How a two-helix minibinder meets a phage-type sandwich domain

The target is a Phage ABA sandwich domain-containing protein from Paenibacillaceae, and the sequence used may be only one domain of it. The binder is a minibinder of 63 residues: a flexible N-terminal segment, then two helices joined by a short loop.

Target sequence: MQITYNVVRYAVHAALDIAFPDIPLSGEEIKQNLDPPRFFVRLLEPAHTQELGCRYRRDHPFVIRYFAQTRTNEEMYTMAEQLTSALKWINVGSRGWTGQGMNFHIIDDVLHFFVTYSLLVWEQPPDDPKMQTLVQEGNVNE
Starting binder sequence: NSDDDSFEIPLEDARELLAFYEARLRELEAEGGNPETIEMYKFMIEEEKRYIAAQEERLRRAQ

Folding the sequences together gives this model.
């Protein structure tokens, strides 16, 4: 099974619903008339990092924004601990991945929690890695 | 050595995961839950079914 951006995005959604089934989640913050408590989840700028010698990594950085019911620091620090636990390991399609680079900020009574999931592909290059295309995208090598 | 097979979940665990997704979807639909979450579970259910079918076929061919 190929791991697409939608599979990774939905895997984060599923992990949050499993851990917090009573907190509604939205994929984008388009309208601001929804009641707390609420998550907003956004996939940030994904990156491909290709290394010489046969490896590349596709990074999926996320921000989870939590709009707290009480708007207290105590509630938001508690949620940051709970998010750390809930997002430490998730199912991405038929595989498990660990969350990396976790950190958070509280800005204007909103918790901003950051986590990255990286997919690694190992492929030994034949003779000239610069001539290769990314195999994970299903492209034909020439 | 460059194969991703070491990351696959066991077939039994995939079946349990599918059952959980289906039960959770049923709860959400019955209570009129978040439409975005309903769509997510519909997507994830189809992905797990495809995985399970592929693994069952692989096991049949190995016999």

In the modelled complex, the binder's second helix lay along the target's helical residues N6 to I18. Binder M40, F43 and M44 made mostly nonpolar contacts there, all three touching the target's Y10. Binder T37 hydrogen-bonded to target H13 and touched D17, and Y41 also hydrogen-bonded to D17. From the first helix, R24 formed a salt bridge with D17 and a hydrogen bond to the backbone of P21, while F20 rested against I18 and L17 against N91. In the loop between the helices, N34 bonded to the backbone of L25, and E36, just beyond it, reached S26 and G27. The N-terminal segment was held mainly by I9, paired backbone to backbone with target S94. Structures and verdicts alike came out of a prediction model, and nothing here has been tested at the bench.

Trial 1 made the swaps S2F/E8N/T37N in the starting design, the first template. Together they were predicted to destabilize the complex severely, so the template stayed as it was. F2, like S2, had no steady partner on the target. N8 gained a hydrogen bond to target R95, and E48 gained bonds to S94, but N37 lost T37's bond to H13 and only grazed D17 and L25. The binder also shifted on the target. The lost H13 bond may have mattered, though the three swaps cannot be separated.

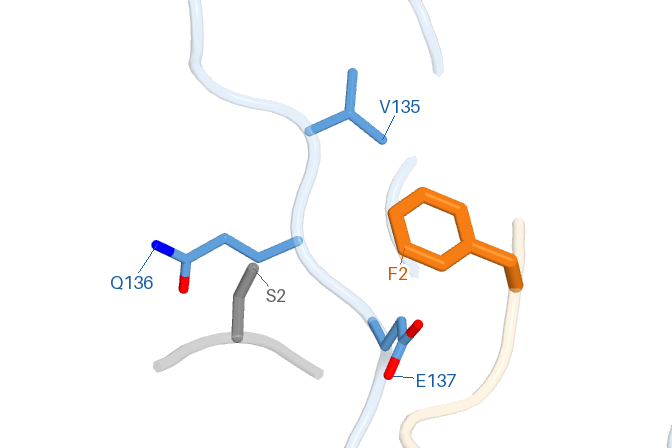
S2F, with the old side chain in gray, the new one in orange and target residues V135, Q136 and E137 in blue. In every panel, a dashed line is a polar contact in that particular model; the description keeps to bonds found in a majority of the models.

Trial 2 tested F20Q/T37L. The pair was a poorer predicted binder, and the template was kept. Q20 made only faint contact with target I18, where F20 had rested firmly. L37 still touched D17 but lost the hydrogen bond to H13, as leucine's side chain has no polar group to offer. Contacts from binder N34 and E36 to the L25–G27 loop disappeared too. New contacts from Y21 to I18 and from Y41 to A14 evidently did not compensate.

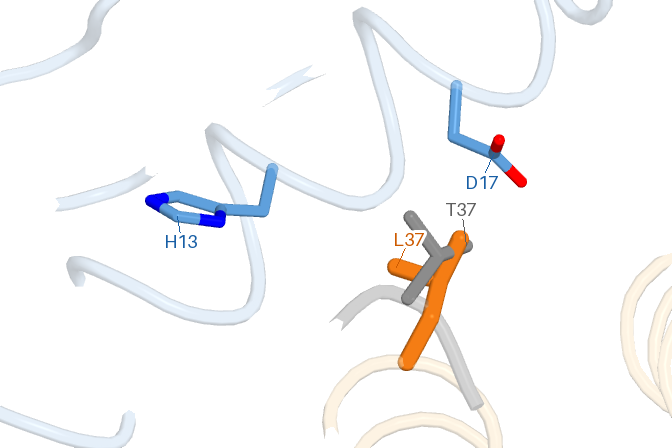
T37L beside target residues H13 and D17.

Trial 3 brought in E8Q/L17N/M40R, a combination predicted to be highly damaging; the template did not change. M40 had sat against target Y10, H13 and A14. R40 kept the first two and added a hydrogen bond to H13, but lost A14. N17 exchanged L17's nonpolar contact with N91 for a hydrogen bond, and Q8 touched only S94. The pose moved, and R24, N34 and E36 all lost contacts. A likely contributor is the charge placed at position 40, in a largely nonpolar patch.

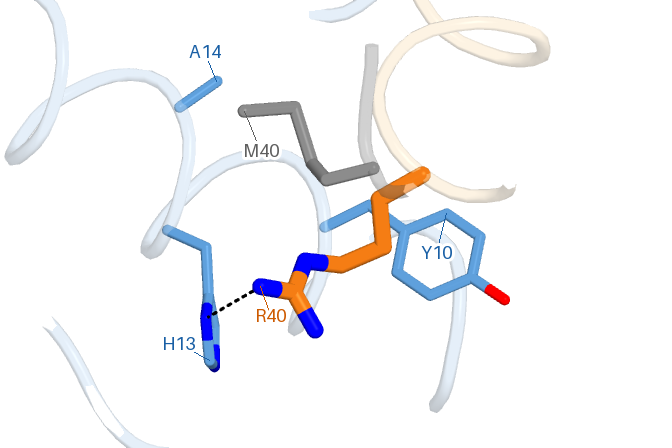
M40R beside target residues Y10, H13 and A14.

Trial 4 combined T37V/M40I/F43Y, all on the second helix. The result was a far poorer predicted binder, leaving the template in place. The model did not settle on a placement it could trust, so there are no new contacts to compare. What was at stake is clear from the template: T37's bond to H13, M40's contacts with Y10, H13 and A14, and F43's with V7 and Y10. Valine cannot make a side-chain hydrogen bond, which may be part of the trouble.

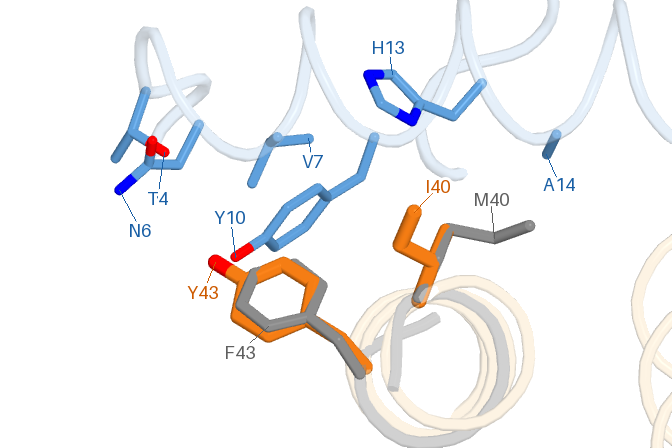
M40I and F43Y near target residues including V7, Y10, H13 and A14.

Trial 5 joined T37L/F43M/Y51S. This set was predicted to destabilize the complex by a wide margin, and the template carried on unchanged. L37 again lost the bond to H13 while keeping D17. M43 held on to Y10 but not V7. S51 actually gained, touching G93 and S94 and bonding to the backbone of S94. Elsewhere, R24 lost its bond to P21, N34 its bond to L25, and E36 its contact with S26. Methionine lacks the aromatic ring of F43, which may have weakened that spot.

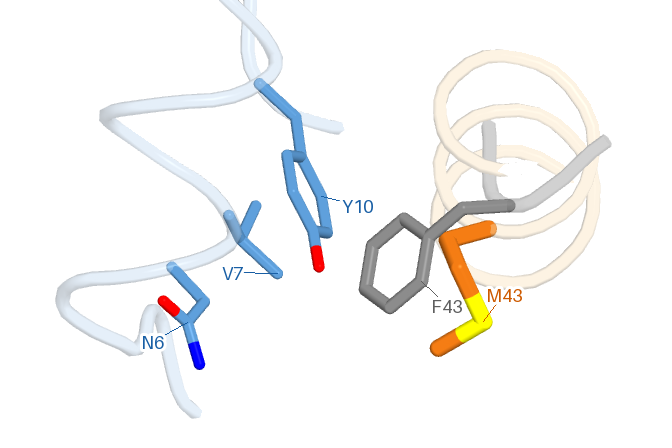
F43M beside target residues N6, V7 and Y10.

Trial 6 carried S2L/R24K/Y51F and was predicted to be severely damaging, so it was set aside. L2 found no steady partner, just as S2 had none. F51 kept Y51's contact with S94 and added M1. K24, however, only grazed D17, losing both the salt bridge and the bond to P21's backbone. The bond from N34 to L25 went as well. The weakened charge pairing with D17 is a plausible main cause, but not an isolated one.

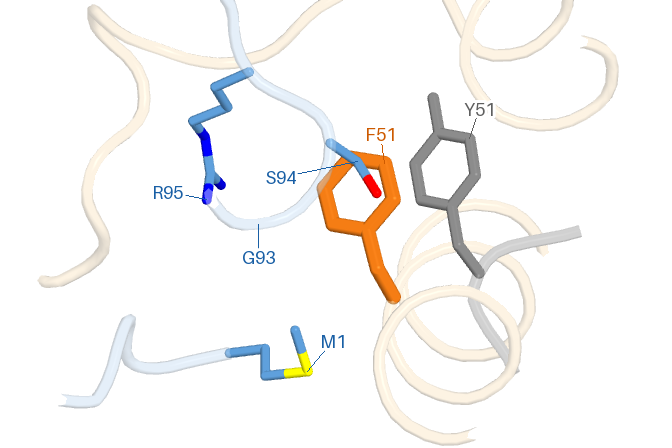
Y51F near target residues M1, G93, S94 and R95.

Trial 7 paired M40A/Y41H, and the complex was predicted to be strongly destabilized; the template held its place. A40 still touched Y10 and H13 but no longer A14. H41 kept the hydrogen bond to D17 while its other contact moved to I18. Binder F20 and E36 lost their contacts with I18 and S26. The N-terminal segment gained several, including a salt bridge from D3 to target R55. Alanine's small side chain probably filled less of the space that M40 had occupied.

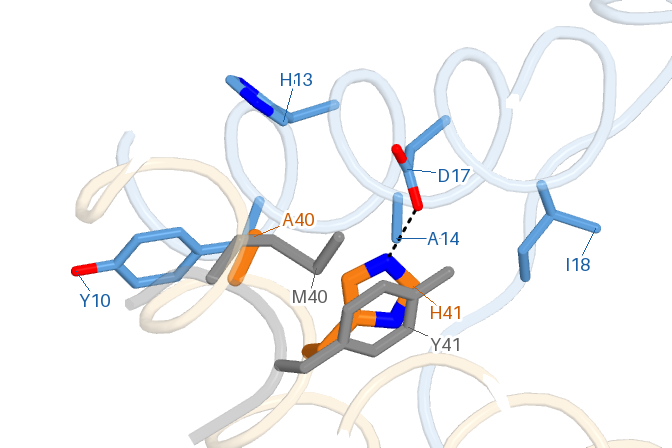
M40A and Y41H among target residues Y10, H13, A14, D17 and I18.

Trial 8 placed R24K/F43Y on the template. It was a much poorer predicted binder and was not carried forward. This time K24 kept the salt bridge with D17, losing only the bond to P21's backbone. Y43 touched N6, V7 and Y10 and even gained a hydrogen bond to T4. E39 bonded to Y10, and E47's contact with M1 passed to Y51. On paper the gains look like a fair exchange, so the contacts do not explain so large a drop.

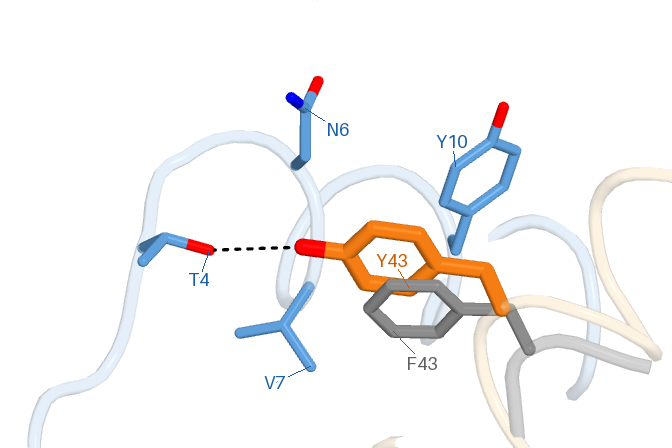
F43Y beside target residues T4, N6, V7 and Y10.

Trial 9 introduced F7Y/E36L/Y41Q, predicted to be very damaging, and the template remained. No trustworthy placement emerged, so the new side chains cannot be tied to particular contacts. In the template, F7 only skimmed S94, R95 and G96, whereas E36 met S26 and the backbone of G27, and Y41 met D17. Leucine cannot replace the polar contact that E36 made, which is one possible reason.

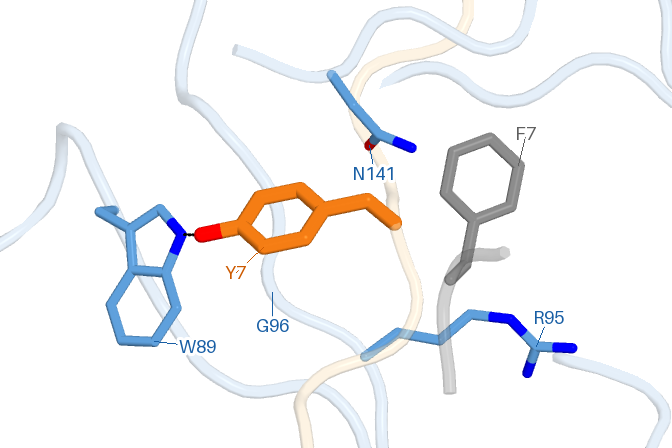
F7Y near target residues W89, R95, G96 and N141.

Trial 10 offered E8Y/Y51F. The pair was predicted to be tolerated, with no real change either way, so the template was retained. Y8 made a hydrogen bond and a fuller contact with target R95, which E8 had only skimmed. F51 touched M1 as well as S94, and E48 gained a bond to S94. Against that, E47 lost M1 and the pose shifted. Gains and losses may simply have offset each other.

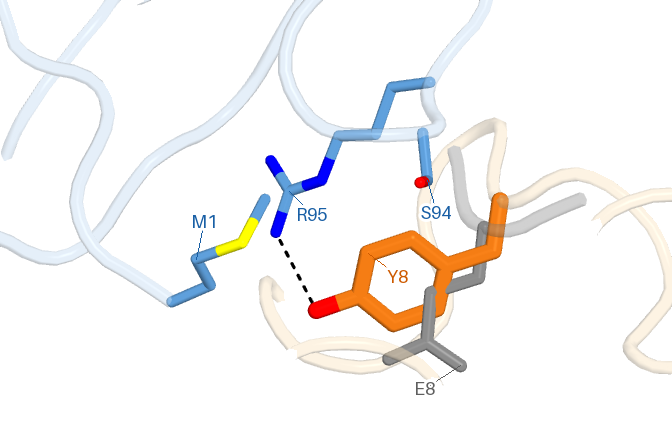
E8Y and its surroundings, with target residues M1, S94 and R95.

Trial 11 swapped R24N/E36D, and the predicted outcome was a heavily destabilized complex; the template stood. N24 made only light contact with D17 and I18, in place of a salt bridge and a bond to P21. D36 merely grazed G27, having lost S26 and the bond to G27's backbone. E47 also lost M1. Asparagine carries no charge to pair with D17, and aspartate is shorter than glutamate, so both ends of this region probably loosened.

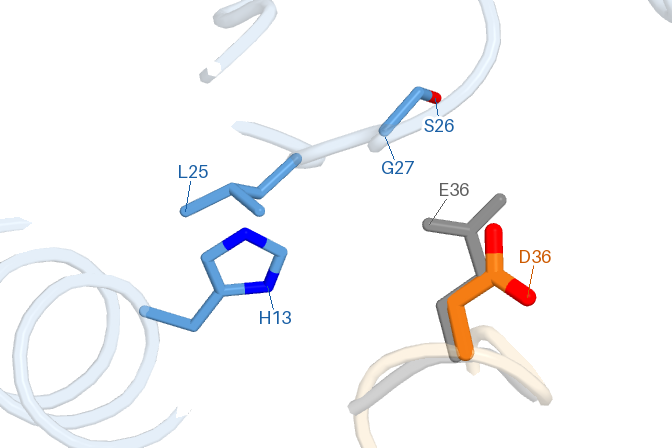
E36D beside target residues H13, L25, S26 and G27.

Trial 12 made the swaps I9H/N34G. The outcome was predicted to be neutral, and the template was not replaced. H9 still rested against S94 and R95, though the backbone pairing with S94 was gone. G34, with no side chain to reach out, lost the bond to L25's backbone. Y51 picked up M1. Neither lost bond seems to have been decisive in this combination.

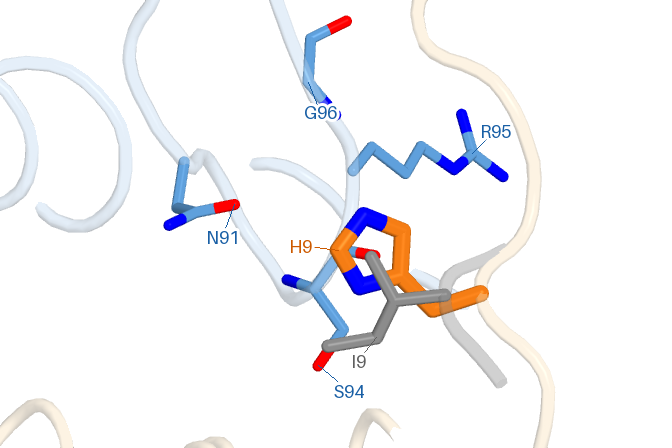
I9H near target residues N91, S94, R95 and G96.

Trial 13 put in S2L/E8K/Y41R, which made a far poorer predicted binder, and the template was untouched. The model again gave no dependable placement, so new contacts cannot be read. Y41 had bonded to D17 in the template. Arginine could in principle pair with that acid, but K8 also put a positive charge near target R95, where repulsion is a reasonable suspect.

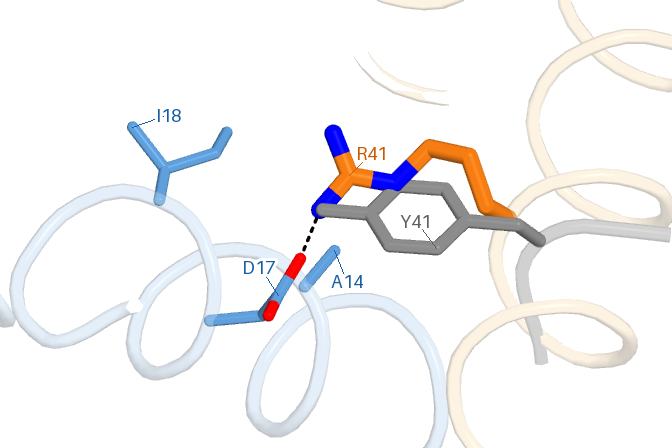
Y41R near target residues A14, D17 and I18.

Trial 14 tried D4Y/M40A, predicted to be badly destabilizing, and the template did not move. Y4 made fuller contacts, with Q100, S118 and L120, than D4 had. A40, though, kept only Y10, losing H13 and A14. Binder E36 also ended up close to target E28, two like charges. The smaller side chain at position 40 may have outweighed what Y4 gained.

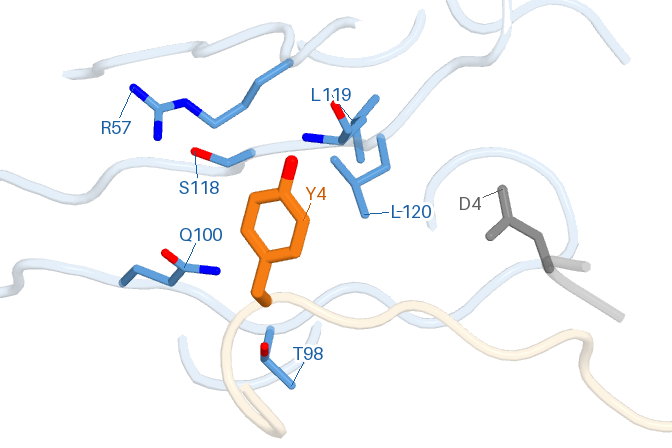
D4Y among target residues including T98, Q100, S118 and L120.

Trial 15 introduced D5G/Y51Q. The pair was predicted to stabilize the complex, a plain improvement, and this design became the template. D5 had no steady partner, while G5 paired backbone to backbone with target T98. Q51 gave up Y51's contact with S94 for one with M1, E48 reached G93, and E47 lost M1. Glycine's flexibility may have let the N-terminal segment settle closer, but the two swaps were not tested apart.

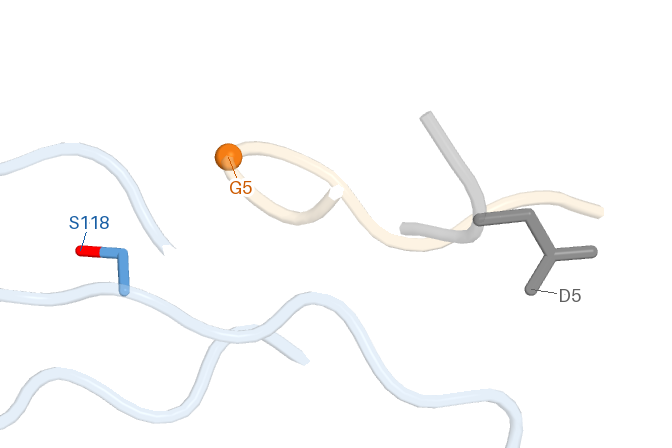
D5G near target residue S118.

Trial 16 built D4E/S6G/F7I on that template. The trio was predicted to be advantageous, again plainly, and its design became the template in turn. D4 had rested against L120; E4 instead formed a salt bridge with target R95. S6 had bonded to R95 and touched W97, and G6 now reached R95 through its backbone. I7 kept the backbone pairing with G96 but lost F7's contacts with W89 and W97. G5 gained backbone bonds to R95 and W97, and E48 bonded to the backbone of S94. Opposite charges at E4 and R95 are a likely help, though credit belongs to the set.

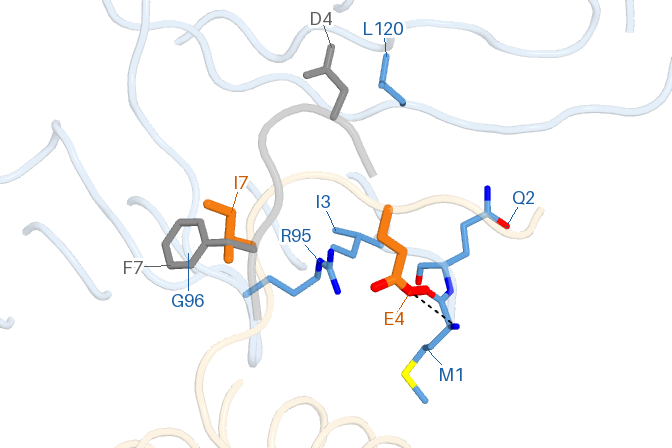
D4E and F7I near target residues including R95, G96 and L120.

Trial 17 tested D3N/E4L/E39R. It was predicted to be about as good as the template, which therefore stayed. N3 lost D3's contact with V121. L4 exchanged the salt bridge with R95 for a nonpolar contact with L120, and I9 let go of R95. R39, like E39, only brushed Y10. Leucine beside leucine is a sensible nonpolar match, which may have softened the loss of the charge pair.

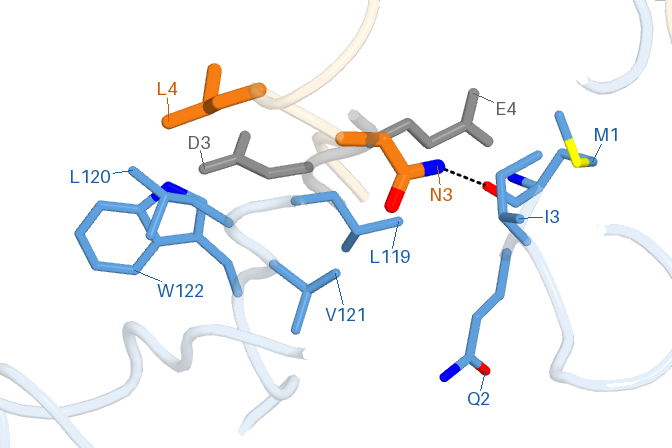
D3N and E4L near target residues including L120, V121 and W122.

The best design overall was therefore the one from trial 16, a plainly better predicted binder than the start, carrying D4E/D5G/S6G/F7I/Y51Q.

Final binder sequence: NSDEGGIEIPLEDARELLAFYEARLRELEAEGGNPETIEMYKFMIEEEKRQIAAQEERLRRAQ

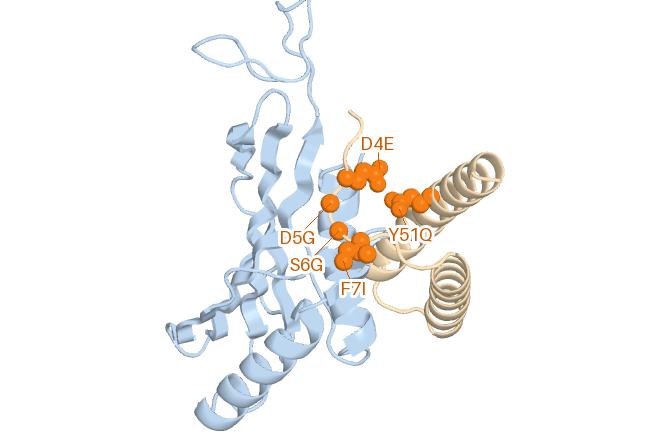
The whole final complex, target pale blue and binder pale orange, with the side chains that differ from the start as orange spheres.

What the predictions favor for this target is a second helix left largely alone. Position 40 wants a long, flexible, nonpolar side chain against Y10, H13 and A14: arginine, isoleucine and alanine all appeared only in strongly damaging sets. Position 43 seems to suit phenylalanine against V7 and Y10, though why tyrosine fared badly is unclear. At 37, threonine's bond to H13 looks worth keeping, since asparagine, leucine and valine all came with losses. Tyrosine at 41 and arginine at 24 both answer the acid D17, and glutamate at 36 serves the S26–G27 turn; no replacement at these three positions escaped a large predicted penalty. Every one of these swaps had company, so the lessons are strong hints rather than proofs.

The N-terminal segment is where change paid off. Glycines at 5 and 6, with isoleucine at 7, accompanied backbone bonding along target R95 to T98, and an acid at 4 can pair with R95, although leucine there was tolerated in company. Position 51 is more forgiving, with glutamine in the best design and phenylalanine neutral in one pairing. The things to avoid are a charge or a small side chain at 40, the loss of the positive charge facing D17, and a shortened or nonpolar side chain at 36.